The target is 7,8-dihydroneopterin aldolase from an Acidimicrobiaceae bacterium.

Target sequence: MTERTTSIQIEINDLEMMVHIGVGEQERSEAQPIRFDVVLTLETSLENRNDPLDELSSSVDYVAVLEIVDELVGTGPKRKLLETLANDIARRCLALPKVERVEVAVTKLLPPVPFELRSVSARLKLAKLPDE

Starting minibinder sequence: RWVPFSERQRARVRRVLERLFAGFEFAFFAFRDRRSNSFLLKLRLRERGSRRPYNYYRRGRDGRSRRENVDDRIRRLFDRLERELEREIEEILR

Folding the sequences together gives this model.
Amino acid sequence: MTERTTSIQIEINDLEMMVHIGVGEQERSEAQPIRFDVVLTLETSLENRNDPLDELSSSVDYVAVLEIVDELVGTGPKRKLLETLANDIARRCLALPKVERVEVAVTKLLPPVPFELRSVSARLKLAKLPDE
Amino acid sequence: RWVPFSERQRARVRRVLERLFAGFEFAFFAFRDRRSNSFLLKLRLRERGSRRPYNYYRRGRDGRSRRENVDDRIRRLFDRLERELEREIEEILR
Repeated sequence: MTERTTSIQIEINDLEMMVHIGVGEQERSEAQPIRFDVVLTLETSLENRNDPLDELSSSVDYVAVLEIVDELVGTGPKRKLLETLANDIARRCLALPKVERVEVAVTKLLPPVPFELRSVSARLKLAKLPDE
Repeated sequence: RWVPFSERQRARVRRVLERLFAGFEFAFFAFRDRRSNSFLLKLRLRERGSRRPYNYYRRGRDGRSRRENVDDRIRRLFDRLERELEREIEEILR
């Protein structure tokens, strides 16, 4: 029995940016530190066992993910919910070629509440429907 | 019960932070409890060009603060912050 790759993941870890986000207008008016974590699960085909992994065209360009995040944070209306930003990122990343599923976490690194806690995150997973 | 500082109260705190932490990027949130005349300050700092964050949490009622990733230079800046904030907080809570 020959071995084979069952899934390939590309991870973007600990991307930190200053972002305008929050339900309250005062919170949203000033940038706050937000961390992004993105995991892409790539398509794997058994017919491509000689997969040209050493070619960018056979994979996904993680710079495209960074550019998607930067664009969504820097343009358009300022978002209120972490979930909304996470969903917008996930949809854009899922549209990249060869991406089957995406997990996105968006984390407030300085939660604006009178409690001592490390962070608050919204995490979601999005996958392509079969035969899409 | 804790309520956020007003815009004017935040501006007083921001001025101190801008003076003491020139060369840093920072974000903060501050809260007060009018009944106990207490305050909370949450602060995250990053020097420009550095990946190292510093975190500071101060609950004013008992005078204790919590500091993360502190070195001697940053510790001294936080000590100065605590002294200068005392004066500003007295005005805010008056």

All structures and binding outcomes described here are computed predictions, and none comes from an assay.

## Step 1: Lys42 to valine

For the K42V variant, we'd expect binding to be far weaker than that of the parent, the best design so far. From the binder's second strand, Lys42 hydrogen-bonds to the backbone of target loop residues Pro111, Val113 and Phe115. Valine keeps a contact with target Leu110, but its side chain cannot donate hydrogen bonds, which probably explains the loss. Lys42 stays.

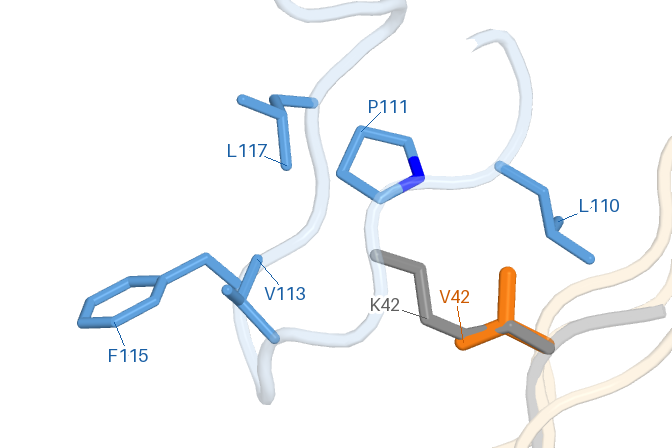
K42V beside target Leu110, Pro111, Val113 and Phe115, with the old side chain gray, the new one orange and target residues blue. Here and below, any dashes link polar atoms that lie close in one sampled model; the text follows the consensus of the predictions, so the two can differ.

## Step 2: Positions 2, 31 and 42

Once W2M/F31M/K42I is in the sequence, predicted affinity is far lower, and the parent stands. The replacements remove the rings of Trp2 and Phe31, both resting on target Pro114, along with the Lys42 amine. No reliable bound structure emerges, so new contacts cannot be read, though step 1 makes Lys42 a suspect.

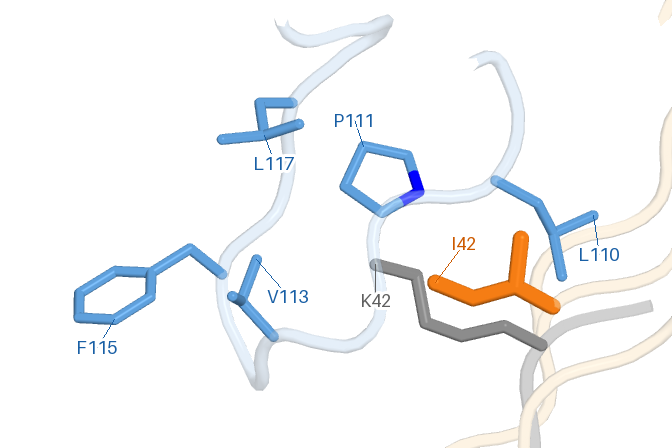
K42I with target Leu110, Pro111, Val113 and Phe115.

## Step 3: Positions 10, 31 and 40

Swapped into the parent, R10Q/F31S/L40V does not appreciably alter modelled binding and is not retained. Gln10 gives up a salt bridge to target Glu30, Ser31 largely leaves the target's Pro112–Pro114 stretch, and Val40 still meets Pro114. Binder Phe29 trades other contacts for target Val113 and Pro114, perhaps compensating for the missing ring.

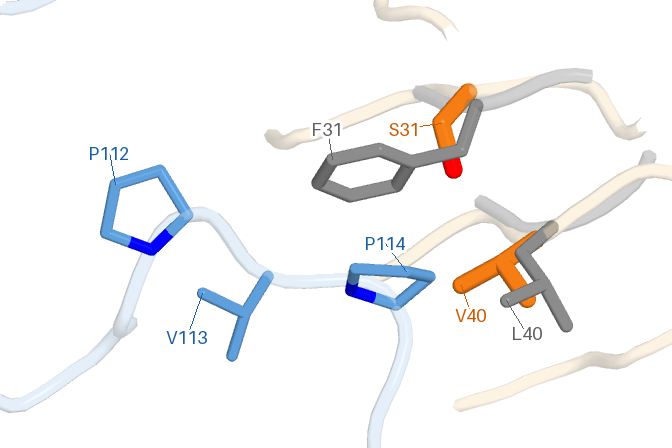
F31S/L40V with target Pro112, Val113 and Pro114.

## Step 4: Tyrosines at 7, 29 and 31

Once E7Y/F29Y/F31Y is made, the computed interaction is much as in the parent, which remains. Tyr31 adds hydrogen bonds to the backbone of target Pro112 and Val113, Tyr29 exchanges target Glu27 for Pro111, and Tyr7 removes a negative charge near target Glu30. The new hydrogen bonds may only repay the cost of displacing water.

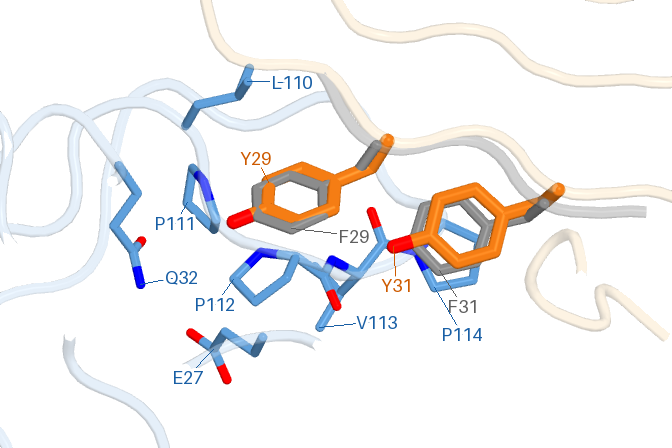
F29Y/F31Y with target Glu27 and Leu110 through Pro114.

## Step 5: Positions 6, 7 and 26

With S6T/E7Q/F26H, the binder likely ranks alongside the parent, and nothing carries forward. Gln7 relieves the like-charge pairing with target Glu30 and leans on Gln26, while binder Thr6 and His26 remain peripheral. Binder Arg51 also gains a salt bridge to target Asp14, without evident net benefit.

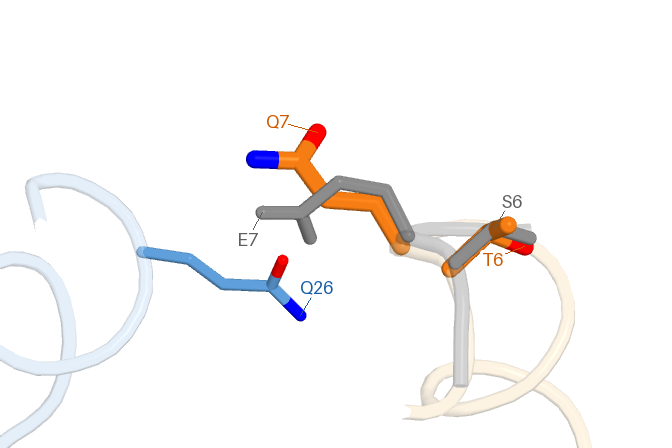
S6T/E7Q with target Gln26.

## Step 6: Lys42 to arginine

For the K42R variant, we'd expect weaker binding than the parent's, so lysine stays. Arginine keeps the charge but bonds to the backbone of target Leu117 instead of Pro111, Val113 and Phe115, and loses contact with Leu110. The compact lysine amine may fit this loop more readily than a broad, flat guanidinium group.

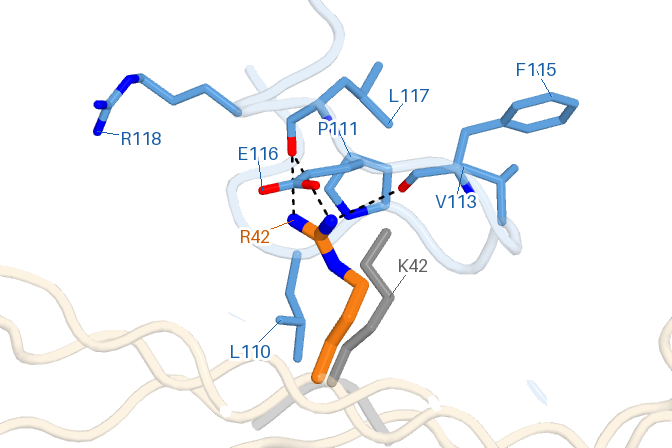
K42R with target Pro111, Val113, Phe115 and Leu117.

## Step 7: Positions 10, 29 and 46

Once R10N/F29I/R46Y is in the sequence, affinity is predicted to be lower, and the set is dropped. Asn10 loses the salt bridge to target Glu30, Tyr46 replaces the one to target Glu16 with a hydrogen bond, and Ile29 no longer reaches target Glu27. Lost charge pairing and reduced packing could both contribute.

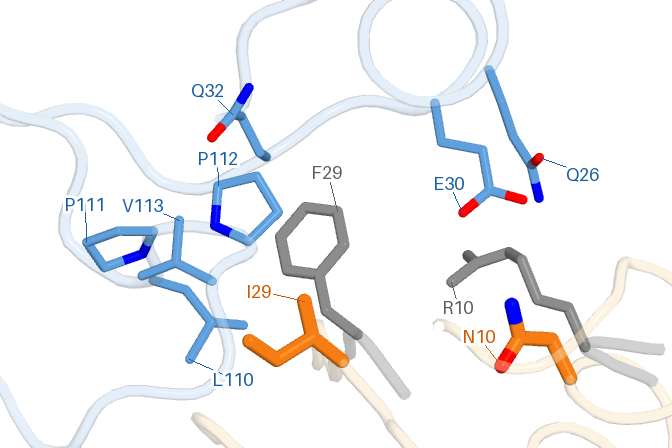
R10N/F29I with target Gln26, Glu30, Leu110 and Pro112.

## Step 8: Arginines 10, 44 and 66

Swapped into the parent, R10T/R44Y/R66N leaves predicted binding about the same and is not kept. These positions lose their salt bridges to target Glu30, Glu16 and Glu116. However, Thr10 hydrogen-bonds to target Gln26, and Tyr44 bonds to target Glu16 while still covering Pro33, Leu109 and Leu110. Those salt bridges thus appear replaceable.

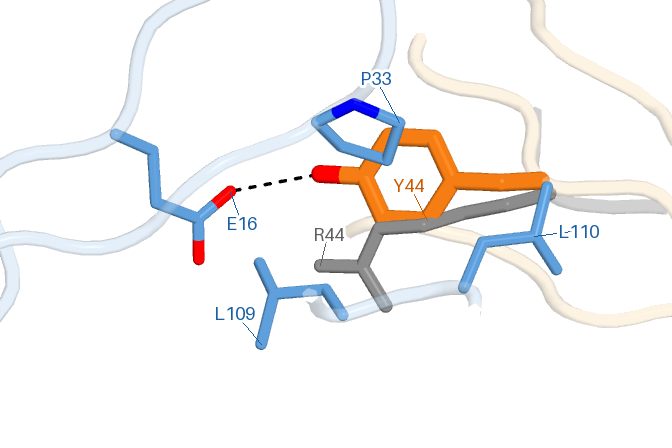
R44Y with target Glu16, Pro33, Leu109 and Leu110.

## Step 9: Phe29 to tryptophan

Once F29W is made, the modelled interaction with the target is strengthened. On the binder's first strand, Trp29 retains contacts with target Glu27, Leu110 and Pro112, reaches Gln32 and hydrogen-bonds to the Leu110 backbone. The indole offers a broader face and an NH donor that phenylalanine lacks, and both plausibly help. This variant becomes the parent.

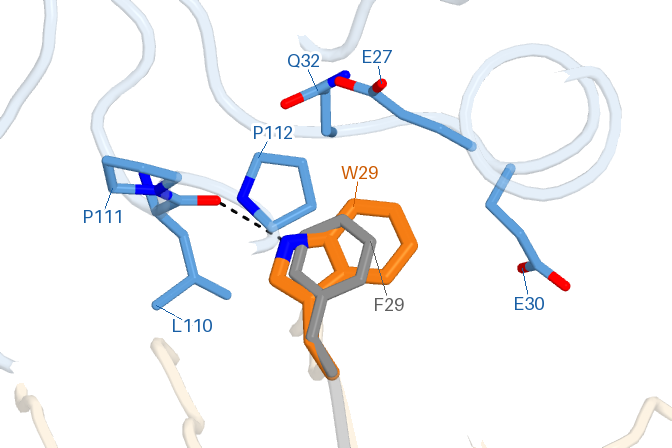
F29W with target Glu27, Gln32, Leu110 and Pro112.

## Step 10: Positions 7, 26 and 43

With E7V/F26Y/L43K, the binder is expected to rank far below the parent, and the set is discarded. The new residues only graze the target, so their contacts do not explain the drop. Elsewhere, binder Phe5 loses its backbone hydrogen bond to target Gln26, and binder Tyr57 leaves target Glu116, suggesting an indirect disturbance.

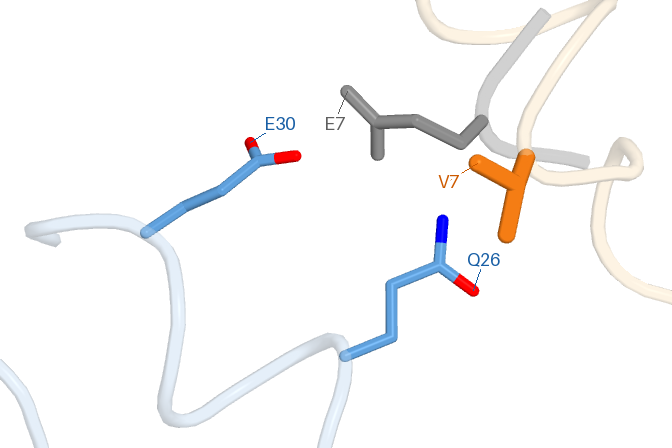
E7V with target Gln26 and Glu30.

## Step 11: Arg66 to lysine

For the R66K variant, we'd expect binding on par with the parent's. Either side chain extends from the binder's fourth strand to lie against target Glu116 and form a salt bridge, so the two cations seem interchangeable here. Arg66 stays.

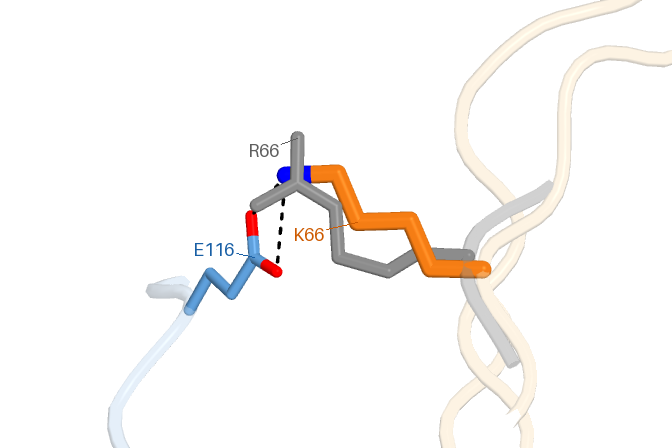
R66K with target Glu116.

## Step 12: Positions 4, 26 and 31

Once P4I/F26Y/F31V is in the sequence, computed affinity is lower, and the parent stands. Ile4 gains contact with target Gln26, but Tyr26 and Val31 have no steady partners. Binder Trp29 shifts from target Glu27 and Gln32 toward Val113 and Pro114, and binder Phe5 loses its hydrogen bond. This rearrangement may matter more than the missing ring, whose loss step 3 tolerates.

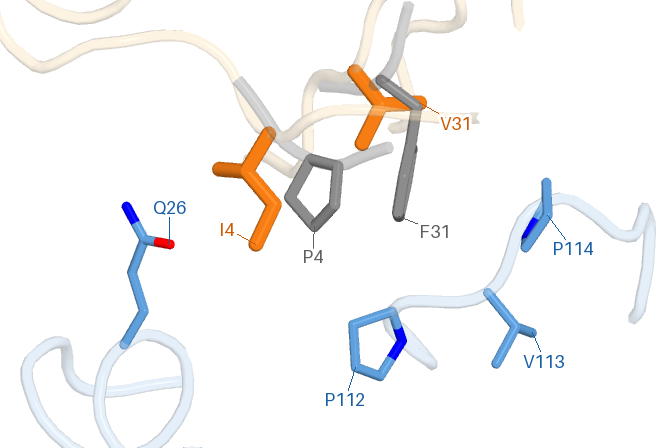
P4I/F31V with target Gln26, Pro112, Val113 and Pro114.

## Step 13: Glu68 to aspartate

Swapped into the parent, E68D makes little difference to predicted binding and is not adopted. The shorter acid loses a salt bridge to target Arg118. Formed from a binder loop, that pairing probably contributes little.

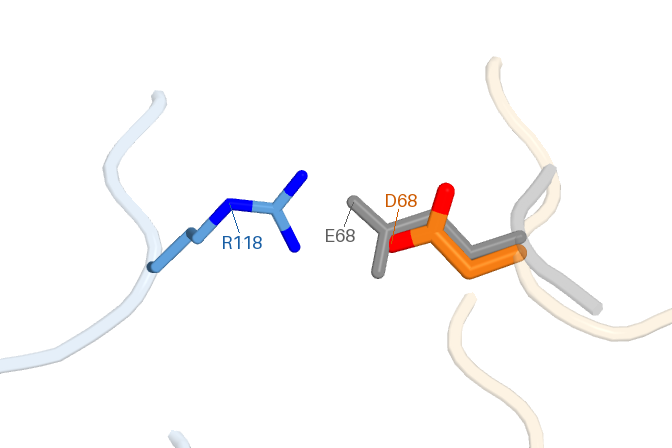
E68D with target Arg118.

## Step 14: Positions 4, 44 and 57

Once P4F/R44W/Y57F is made, the interaction is predicted to be strengthened. Phe4 settles against target Gln26 and Pro112, where proline only brushed Gln26. Trp44 gives up target Leu109 and the Glu16 salt bridge, but keeps Pro33 and Leu110 and adds Met18. Phe57 meets target Glu116 as tyrosine did. Added nonpolar contact is a reasonable explanation, though no single replacement can be credited. All three enter the new parent.

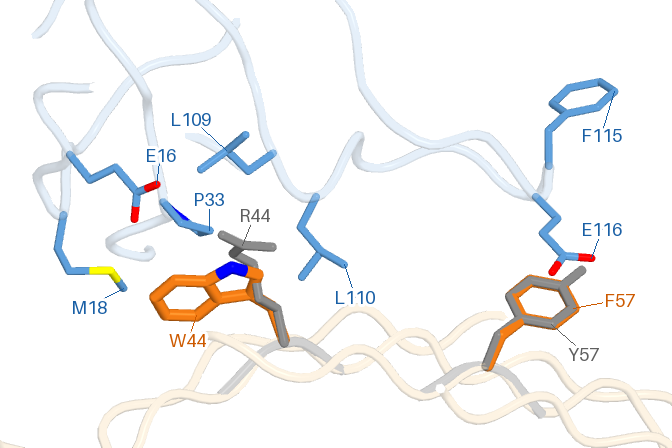
R44W/Y57F with target Met18, Pro33, Leu110 and Glu116.

## Step 15: Positions 1, 42 and 68

With R1G/K42R/E68D, the binder is expected to rank below the parent, which is retained. Position 1 has no steady contact either way, and Asp68 gains a salt bridge to target Arg118. Arg42 bonds to the target backbone at Pro111, Phe115 and Leu117 but misses Val113. That altered fit may contribute, as in step 6.

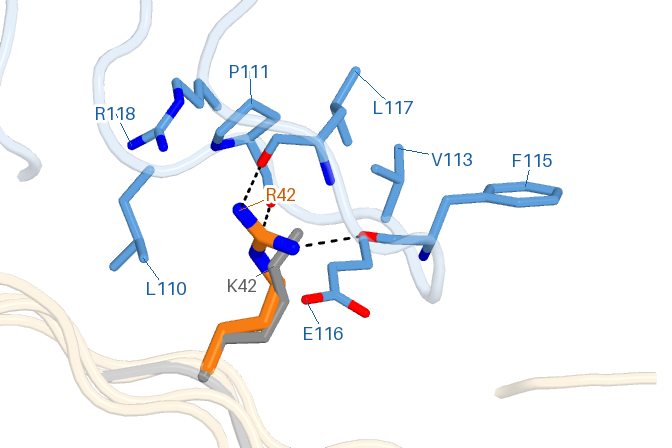
K42R with target Pro111, Val113, Phe115 and Leu117.

## Step 16: Phe31 to methionine

For the F31M variant, we'd expect binding comparable to the parent's. Met31 only skims target Pro112 and Val113, but new contacts may compensate: binder Ala27 meets target Pro33, binder Lys42 regains target Leu110, and binder Arg59 bonds to the target's Pro114 backbone. Phe31 stays.

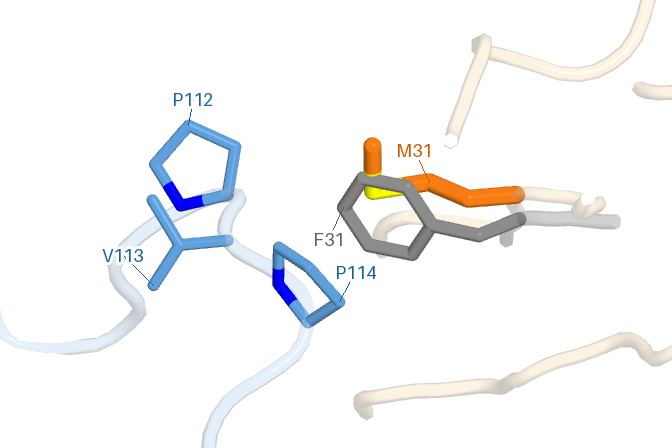
F31M with target Pro112, Val113 and Pro114.

## Step 17: Positions 40, 42 and 65

Once L40V/K42R/S65P is in the sequence, predicted affinity is essentially unchanged, and the parent remains. Val40 preserves contact with target Pro114, Pro65 has no steady partner, and Arg42 bonds as in step 15. Binder Phe57 gains contact with target Phe115, possibly offsetting a cost of arginine, whose effect seems to depend on its surroundings.

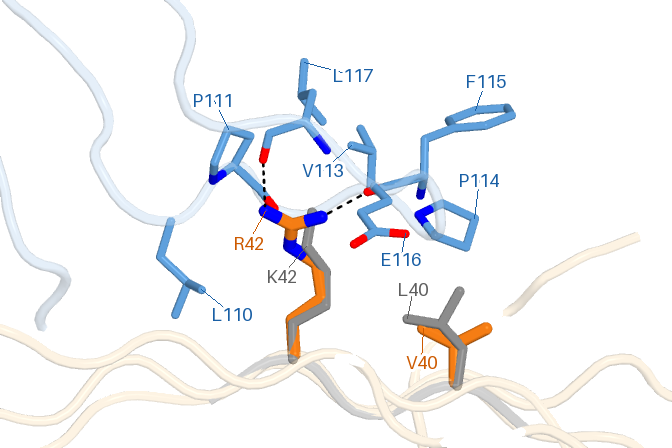
L40V/K42R with target Pro111, Pro114, Phe115 and Leu117.

## The resulting design

The best design is that of step 14. It carries P4F/F29W/R44W/Y57F and is predicted to bind far better than the starting design, with a confidently modelled interface.

Final sequence: RWVFFSERQRARVRRVLERLFAGFEFAFWAFRDRRSNSFLLKLWLRERGSRRPYNYFRRGRDGRSRRENVDDRIRRLFDRLERELEREIEEILR

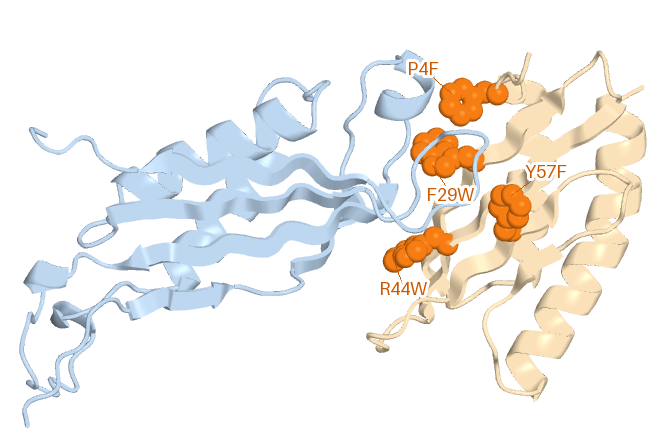
The final complex, with the target pale blue, the binder pale orange and side chains that differ from the start as orange spheres.

The predictions favor a binder that hydrogen-bonds to the backbone of the target's Leu110–Phe115 loop and surrounds it with aromatic side chains. Lysine is the most dependable donor at binder position 42, and tryptophan at 29 combines packing with a further backbone bond. Binder Phe4, Trp44 and Phe57 are favored as a group, with Trp44 covering the target's nonpolar Met18, Pro33 and Leu110.

Binder positions 31 and 40, near target Pro114, tolerate some variety, although valine at 31 appears only in a variant predicted to be weaker. Basic residues at binder positions 10, 14, 46 and 66 complement target Glu30, Glu16 and Glu116, but several salt bridges seem expendable. The predictions argue most clearly against an aliphatic residue at 42 and the E7V/F26Y/L43K combination, and they caution against assuming that arginine can stand in for Lys42.